# Side-chain replacements in a minibinder for a TF-B3 domain-containing protein

The target was a TF-B3 domain-containing protein from Saliceae.

Target sequence: MEVFNKELKDTDIQFRFSFPSRSLRYLDFAGDFFVDLKVKDSSGKLRVIRCRKRDGDYDKPVLSKGWLQFVADYELRVGDMAVLLREDDHLLGSQFRIEAKRKIILFRKEVWGDVPRAN

Starting binder sequence: SFREKLKKLPEEDRKDALNALEFLLENIRSRPEERKEEFFERFLKQGGPFELFKKGFREMAKKAKKEEGESEGEFIERVFRLMVEEAREVQ

Predicted structure:
């Protein structure tokens, strides 16, 4: 299932990813102010990406630990799209996948293509 | 022919076509979790602006012919590479 798709803004690229609040329902914080997600990217690399609540008291979470490395590895830029997917397994629990998309122009139309890993 | 169809495009459209083909070739090379045949199936489901590329692929695949020992995935990638080369030559 899709947890989010979000077009990246400058702050998402430079500092931390603003996690969509409505997507919190797909995460289990288990009473903590953060959860470490085990995420596989399109290159097959397993990553740990932390989703945390800002200032501990707010419902506006961010992706912090691990996020900027993903940005760097894919050389993501403003206007690219990040897509987080959750796959549930009866034996293994929830598994996450992350993809990046980029607009390209073909015959005067915008189409979304997969961003290849750069690094 | 695919080459002739590319030559008939306005210069800006030829540049966009080359960029899109280079992007497709880079995608097929950089996704080890997806078999190249699976990528190709997704490509065949594309419509609209991709129709020229699908026709071009069929034409180039007939000319190129699969080589002895070449997997289906290797052949698919080679045909995309040939399409990129054609697009570069008409710039």

All structures and outcomes below were computed rather than measured, so real binding may differ.

## E33W+R42Y+P49M

The E33W+R42Y+P49M mutant was predicted to perform worse against the target than the parent sequence, here the starting binder. The replacements put aromatic rings on binder helix 3 and a methionine in a loop. Neither binder could be placed reliably on the target, leaving no contacts to explain the difference. The parent was kept.

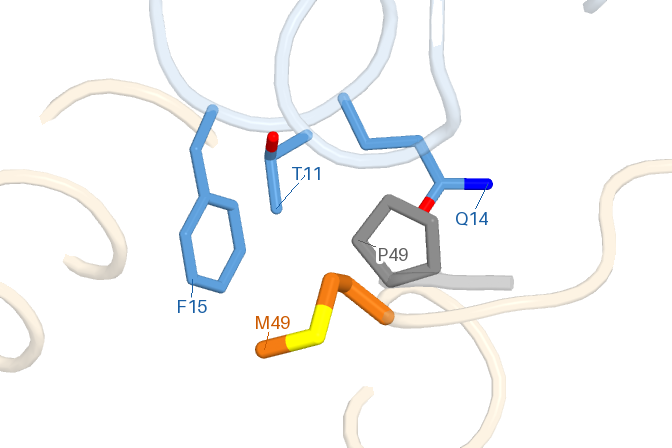
P49M near target T11, Q14 and F15, with the old binder overlaid on the new pose (old side chain gray, new orange, target residues blue). In every panel, a dashed line is a polar contact in that particular model; some don't hold up in repeat predictions, and the text doesn't count them.

## D16Q

The prediction for D16Q was far better binding. Where the aspartate form had no dependable placement, the new glutamine on helix 2 lay against target I105 and hydrogen-bonded to the backbone of target F107 and R108. Its longer, neutral side chain may have helped settle this still undocked binder. This mutant became the parent sequence.

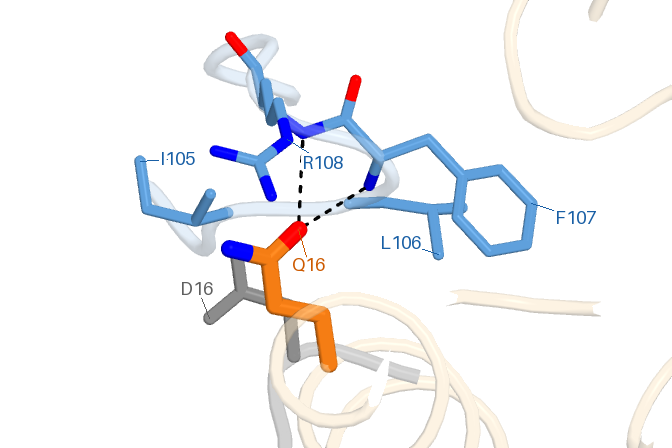
D16Q with target I105, L106, F107 and R108.

## P49D

With P49D, binding would probably have been compromised. The binder's loop proline had rested against target L106, F107 and K109. Aspartate still touched the first two and formed a salt bridge with the lysine, but binder R31 and E33 lost their salt bridges to target E99 and K40. A charge may have suited this largely hydrophobic patch less well than a rigid, nonpolar ring. Proline stayed.

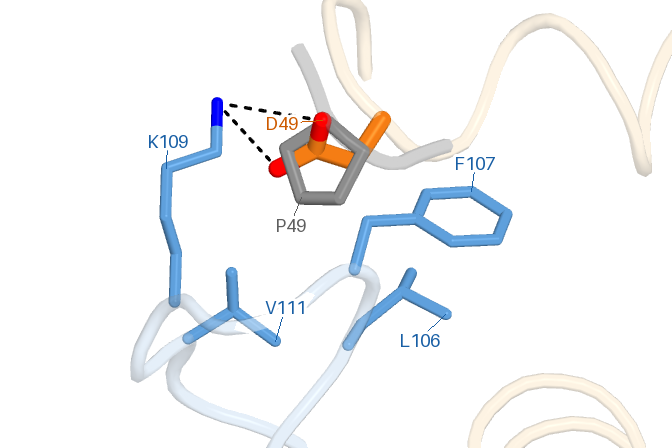
P49D with target L106, F107, K109 and V111.

## E33Y

E33Y pushed predicted binding essentially nowhere. The helix 3 glutamate had touched target G44 and paired with target K40, whereas tyrosine lay against the target's terminal R117, A118 and N119. Contacts elsewhere were both gained and lost, so the changes may have balanced out. The parent was retained.

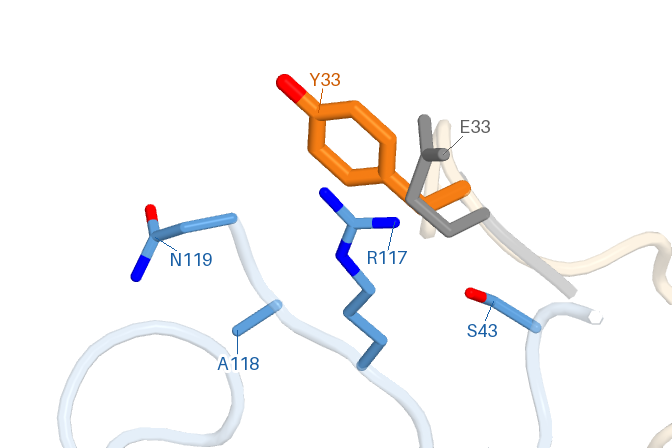
E33Y with target S43, R117, A118 and N119, the old binder overlaid on the new pose.

## Q16F

Against the target, Q16F was expected to perform far worse than the parent sequence. The binder no longer docked convincingly. A phenylalanine side chain cannot make glutamine's hydrogen bonds to the backbone of target F107 and R108, and its bulk may also have fitted poorly. It was discarded.

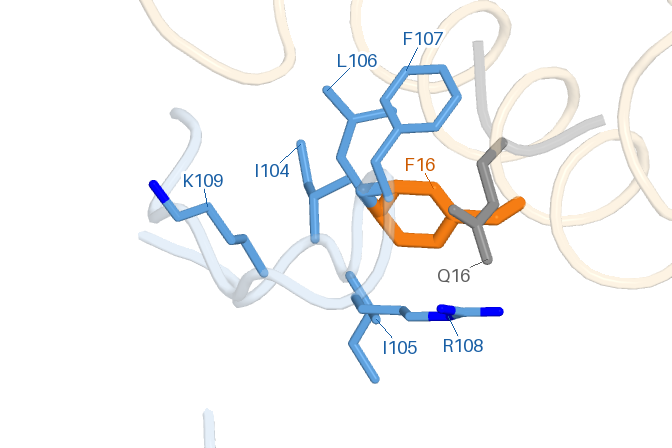
Q16F with target I104 through K109.

## Q16D+R31Q+F53L

Q16D+R31Q+F53L came out far worse in the prediction. Binder D16 still hydrogen-bonded to the backbone of target F107 and R108, and the smaller L53 on helix 4 still touched target L106. Loop residue 31 gave up its salt bridges to target E99 and D114, meeting target P116 and the R117 backbone instead. No single replacement could be blamed, and none was kept.

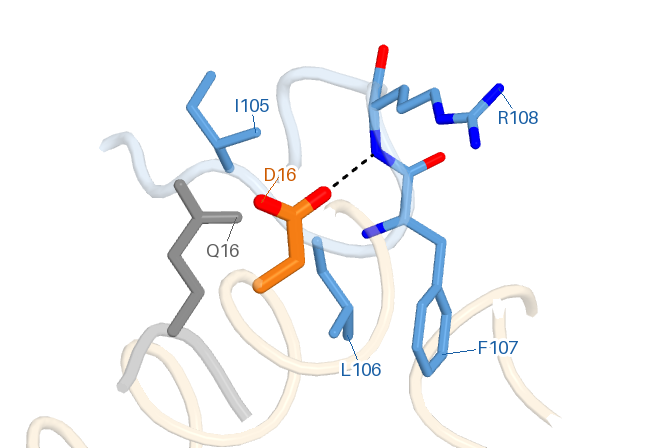
Q16D with target I105, L106, F107 and R108.

## D13E

D13E would probably have left binding about as it was. Both acids on binder helix 2 touched target F107 and formed a salt bridge with target R108, and the longer glutamate also leaned against that arginine. Either length apparently served, and the parent was kept.

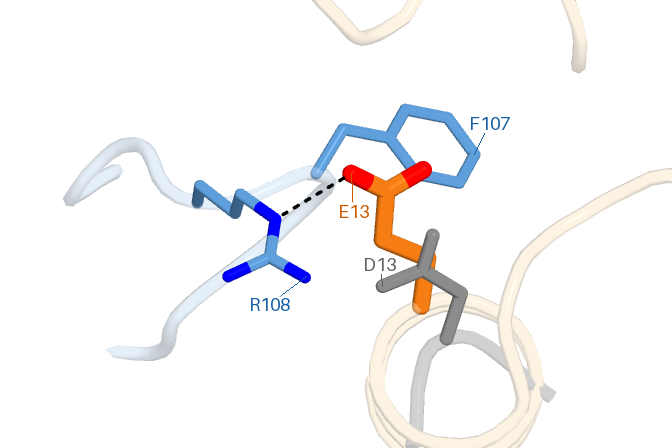
D13E with target F107 and R108.

## F53W

F53W pushed predicted binding sharply downward. Tryptophan met target L106 as phenylalanine had, but binder A20 lost touch with that leucine, and binder R31 lost its salt bridge to target E99. Binder R35 also moved near the similarly charged target R97. The larger ring may have forced the binder out of position, so phenylalanine remained.

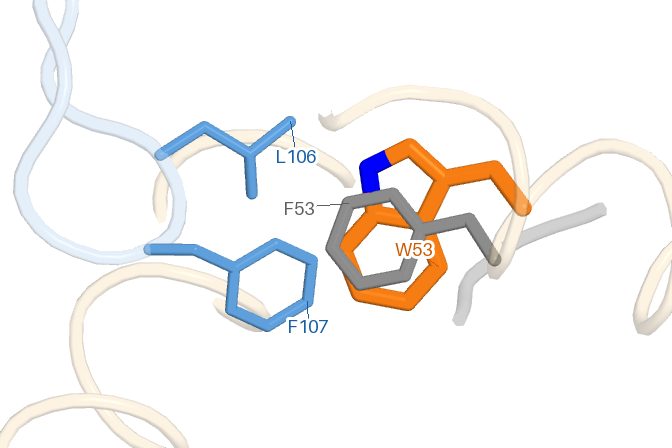
F53W with target L106 and F107.

## Q16S

The Q16S mutant was predicted to fare far worse than the parent sequence. Serine hydrogen-bonded to the backbone of target I105 and F107, but lost glutamine's bond to target R108 and its close packing with I105. Hydrogen bonding alone was apparently not enough, and serine may have been too small for the site. Glutamine stayed.

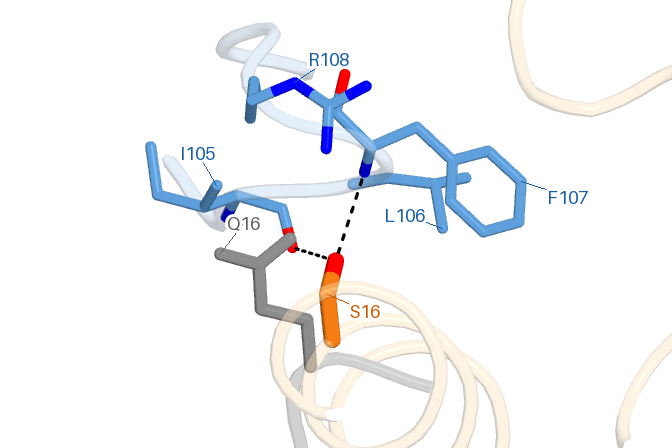
Q16S with target I105, L106, F107 and R108.

## N27A

The computed verdict on N27A was far better. The helix 2 asparagine had hydrogen-bonded to the backbone of target D114, while alanine simply nestled against that residue. Binder F23, S30 and P32 gained contacts with target V115, P116 and G44, respectively, although F23 left target I104 and binder E33 left target K40. A smaller side chain may have let the helix seat more comfortably, outweighing the lost hydrogen bond. This became the parent sequence.

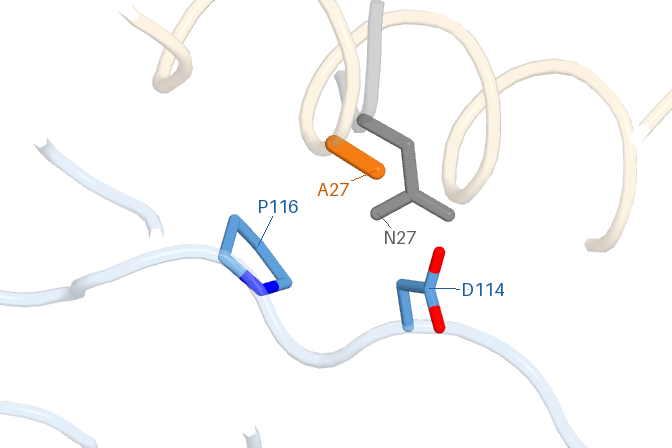
N27A with target D114 and P116.

## E26A+R31M+P32S

With E26A+R31M+P32S, binding would probably have improved. Alanine on helix 2 kept the glutamate's contact with target P116. In the following loop, M31 traded a salt bridge with target D114 for simple packing. Binder P32 had touched target S43 and G44, whereas serine, which has the backbone NH that proline lacks, made a backbone-to-backbone hydrogen bond with target S42.

Binder F23 also regained target I104, and binder S30 bonded to the backbone of target R117. The credit could not be divided, and all three replacements entered the parent sequence.

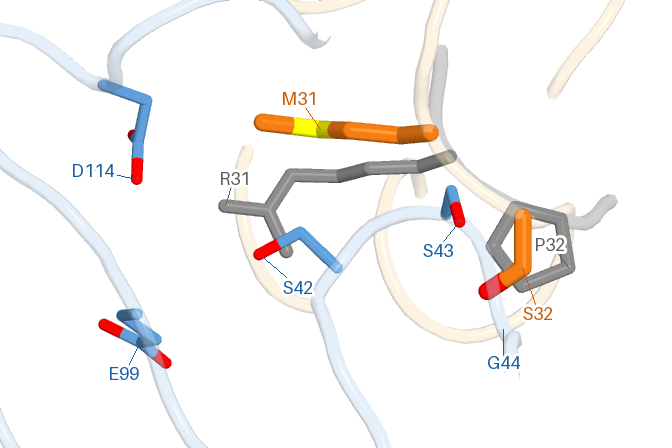
P32S and R31M with target S42, S43, G44, E99 and D114.

## R35K

R35K barely moved predicted binding. The helix 3 arginine had hydrogen-bonded to target S42 and formed salt bridges with target E99 and D114, while sitting near the positive target residues R97 and K101. Lysine kept the E99 bridge and still touched S42. Losing the other bonds may have been offset by less repulsion from K101. Arginine was retained.

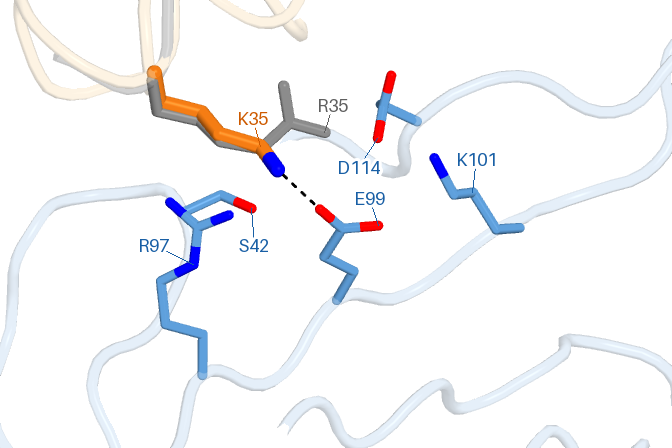
R35K with target S42, R97, E99, K101 and D114.

## Q16E+M31K+L52I

Q16E+M31K+L52I was predicted to perform on a par with the parent sequence. Binder E16 reproduced glutamine's contacts with target I105, F107 and R108, and I52 on helix 4 touched target F107 as leucine had. Binder K31 added a salt bridge to target D114, but binder R35 lost its bonds to target S42 and E99, perhaps cancelling any gain. The parent was unchanged.

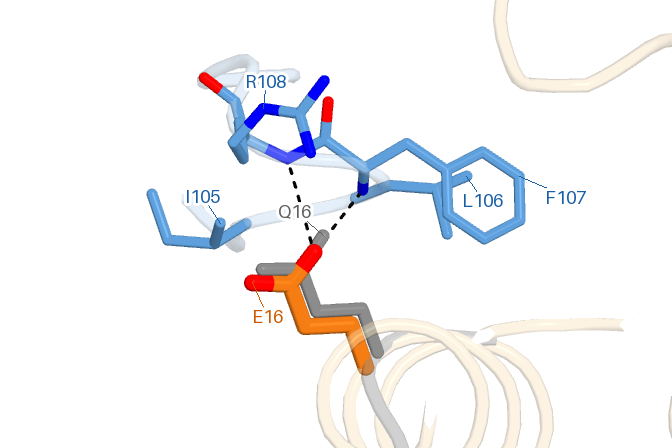
Q16E with target I105, L106, F107 and R108.

## Q16D

In a word, the prediction for Q16D was neutral. Aspartate still lay against target I105 but lost the hydrogen bonds to the backbone of target F107 and R108. The same residue had left the starting binder without a reliable placement, so the replacements adopted since may have made the interface less dependent on this position. Glutamine was kept.

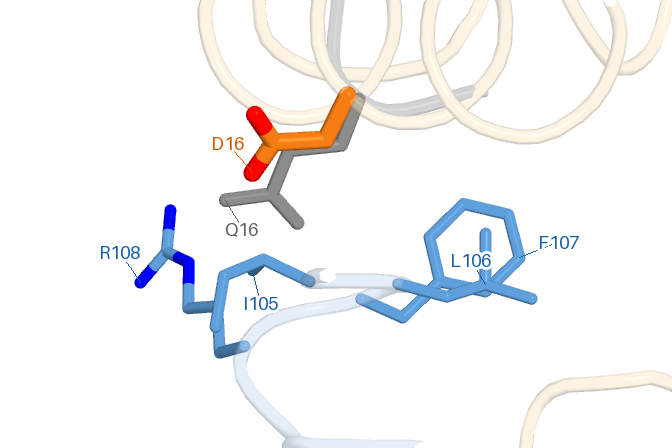
Q16D with target I105, L106, F107 and R108.

## F23H+M31Q+F53M

F23H+M31Q+F53M would probably have weakened binding. On helix 2, binder F23 had spanned target R102, I104, G113, D114 and P116. Histidine kept I104 and G113 and bonded to the D114 backbone, but no longer reached R102 or P116. Binder Q31 only grazed the target, while M53 still met target L106. Reduced nonpolar packing was a plausible cause, though no replacement was isolated. The mutant was dropped.

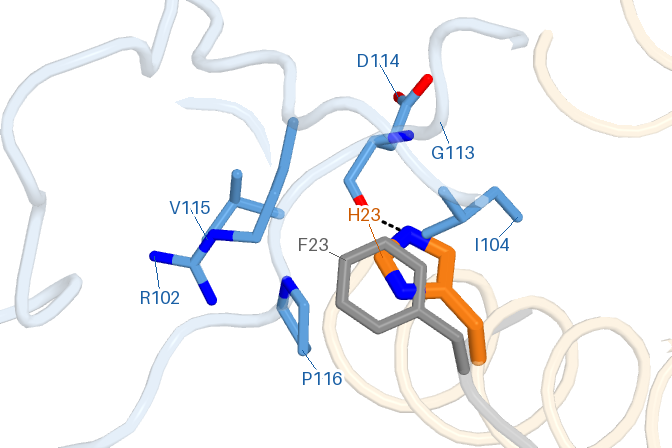
F23H with target R102, I104, G113, D114, V115 and P116.

## A27S

A27S left expected binding roughly level. Serine restored a hydrogen bond to the backbone of target D114 but lost alanine's contact with target P116. Since asparagine had also made such a bond, small size seemed to matter more here than hydrogen bonding. Alanine stayed.

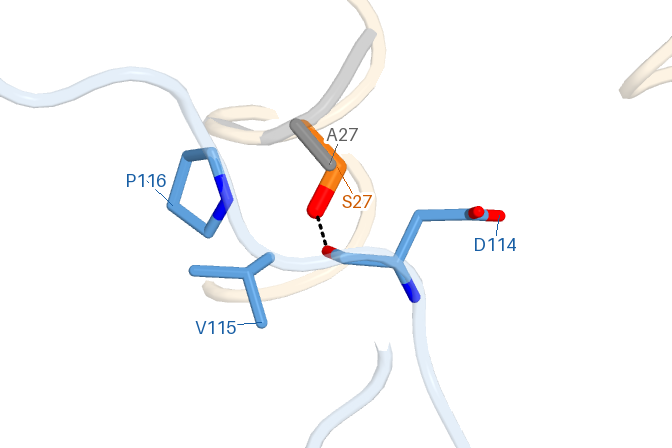
A27S with target D114, V115 and P116.

## What the predictions favored

The best design carried D16Q+E26A+N27A+R31M+P32S. It docked with confidence and was predicted to bind far better than the starting binder.

Final binder sequence: SFREKLKKLPEEDRKQALNALEFLLAAIRSMSEERKEEFFERFLKQGGPFELFKKGFREMAKKAKKEEGESEGEFIERVFRLMVEEAREVQ

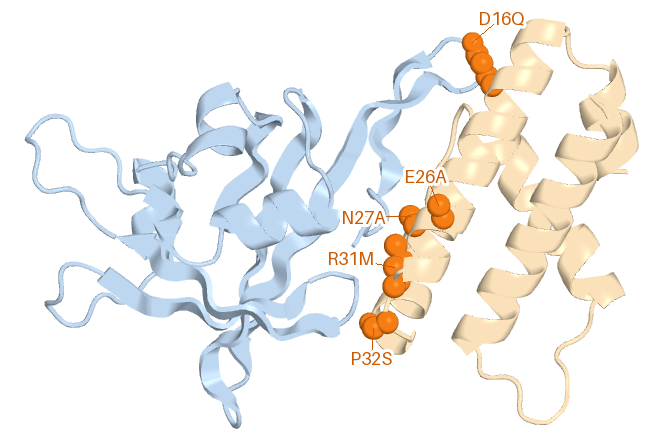
The whole final complex, with the target pale blue, the binder pale orange and side chains that differ from the start as orange spheres.

The predictions favored a mostly nonpolar surface around target L106 and F107, supplied by binder L9, A17, P49, F50, L52 and F53. Aspartate at 49 and tryptophan at 53 were disfavored. Alongside, either acid at binder position 13 paired with target R108. Glutamine was the most dependable choice at binder position 16, where serine and phenylalanine fared badly and acids were tolerated only in the later background.

Along target G113 to R117, the favored arrangement was the broad ring of binder F23 followed by small residues at 26, 27 and 30. The evidence was clearest at 27, where alanine or serine was preferable to asparagine. Binder M31 and S32, supported only jointly with A26, met target D114 and S42, and arginine or lysine at binder position 35 paired with target E99. Overall, the predictions favored a close fit, and an added salt bridge or hydrogen bond was no guarantee of improvement.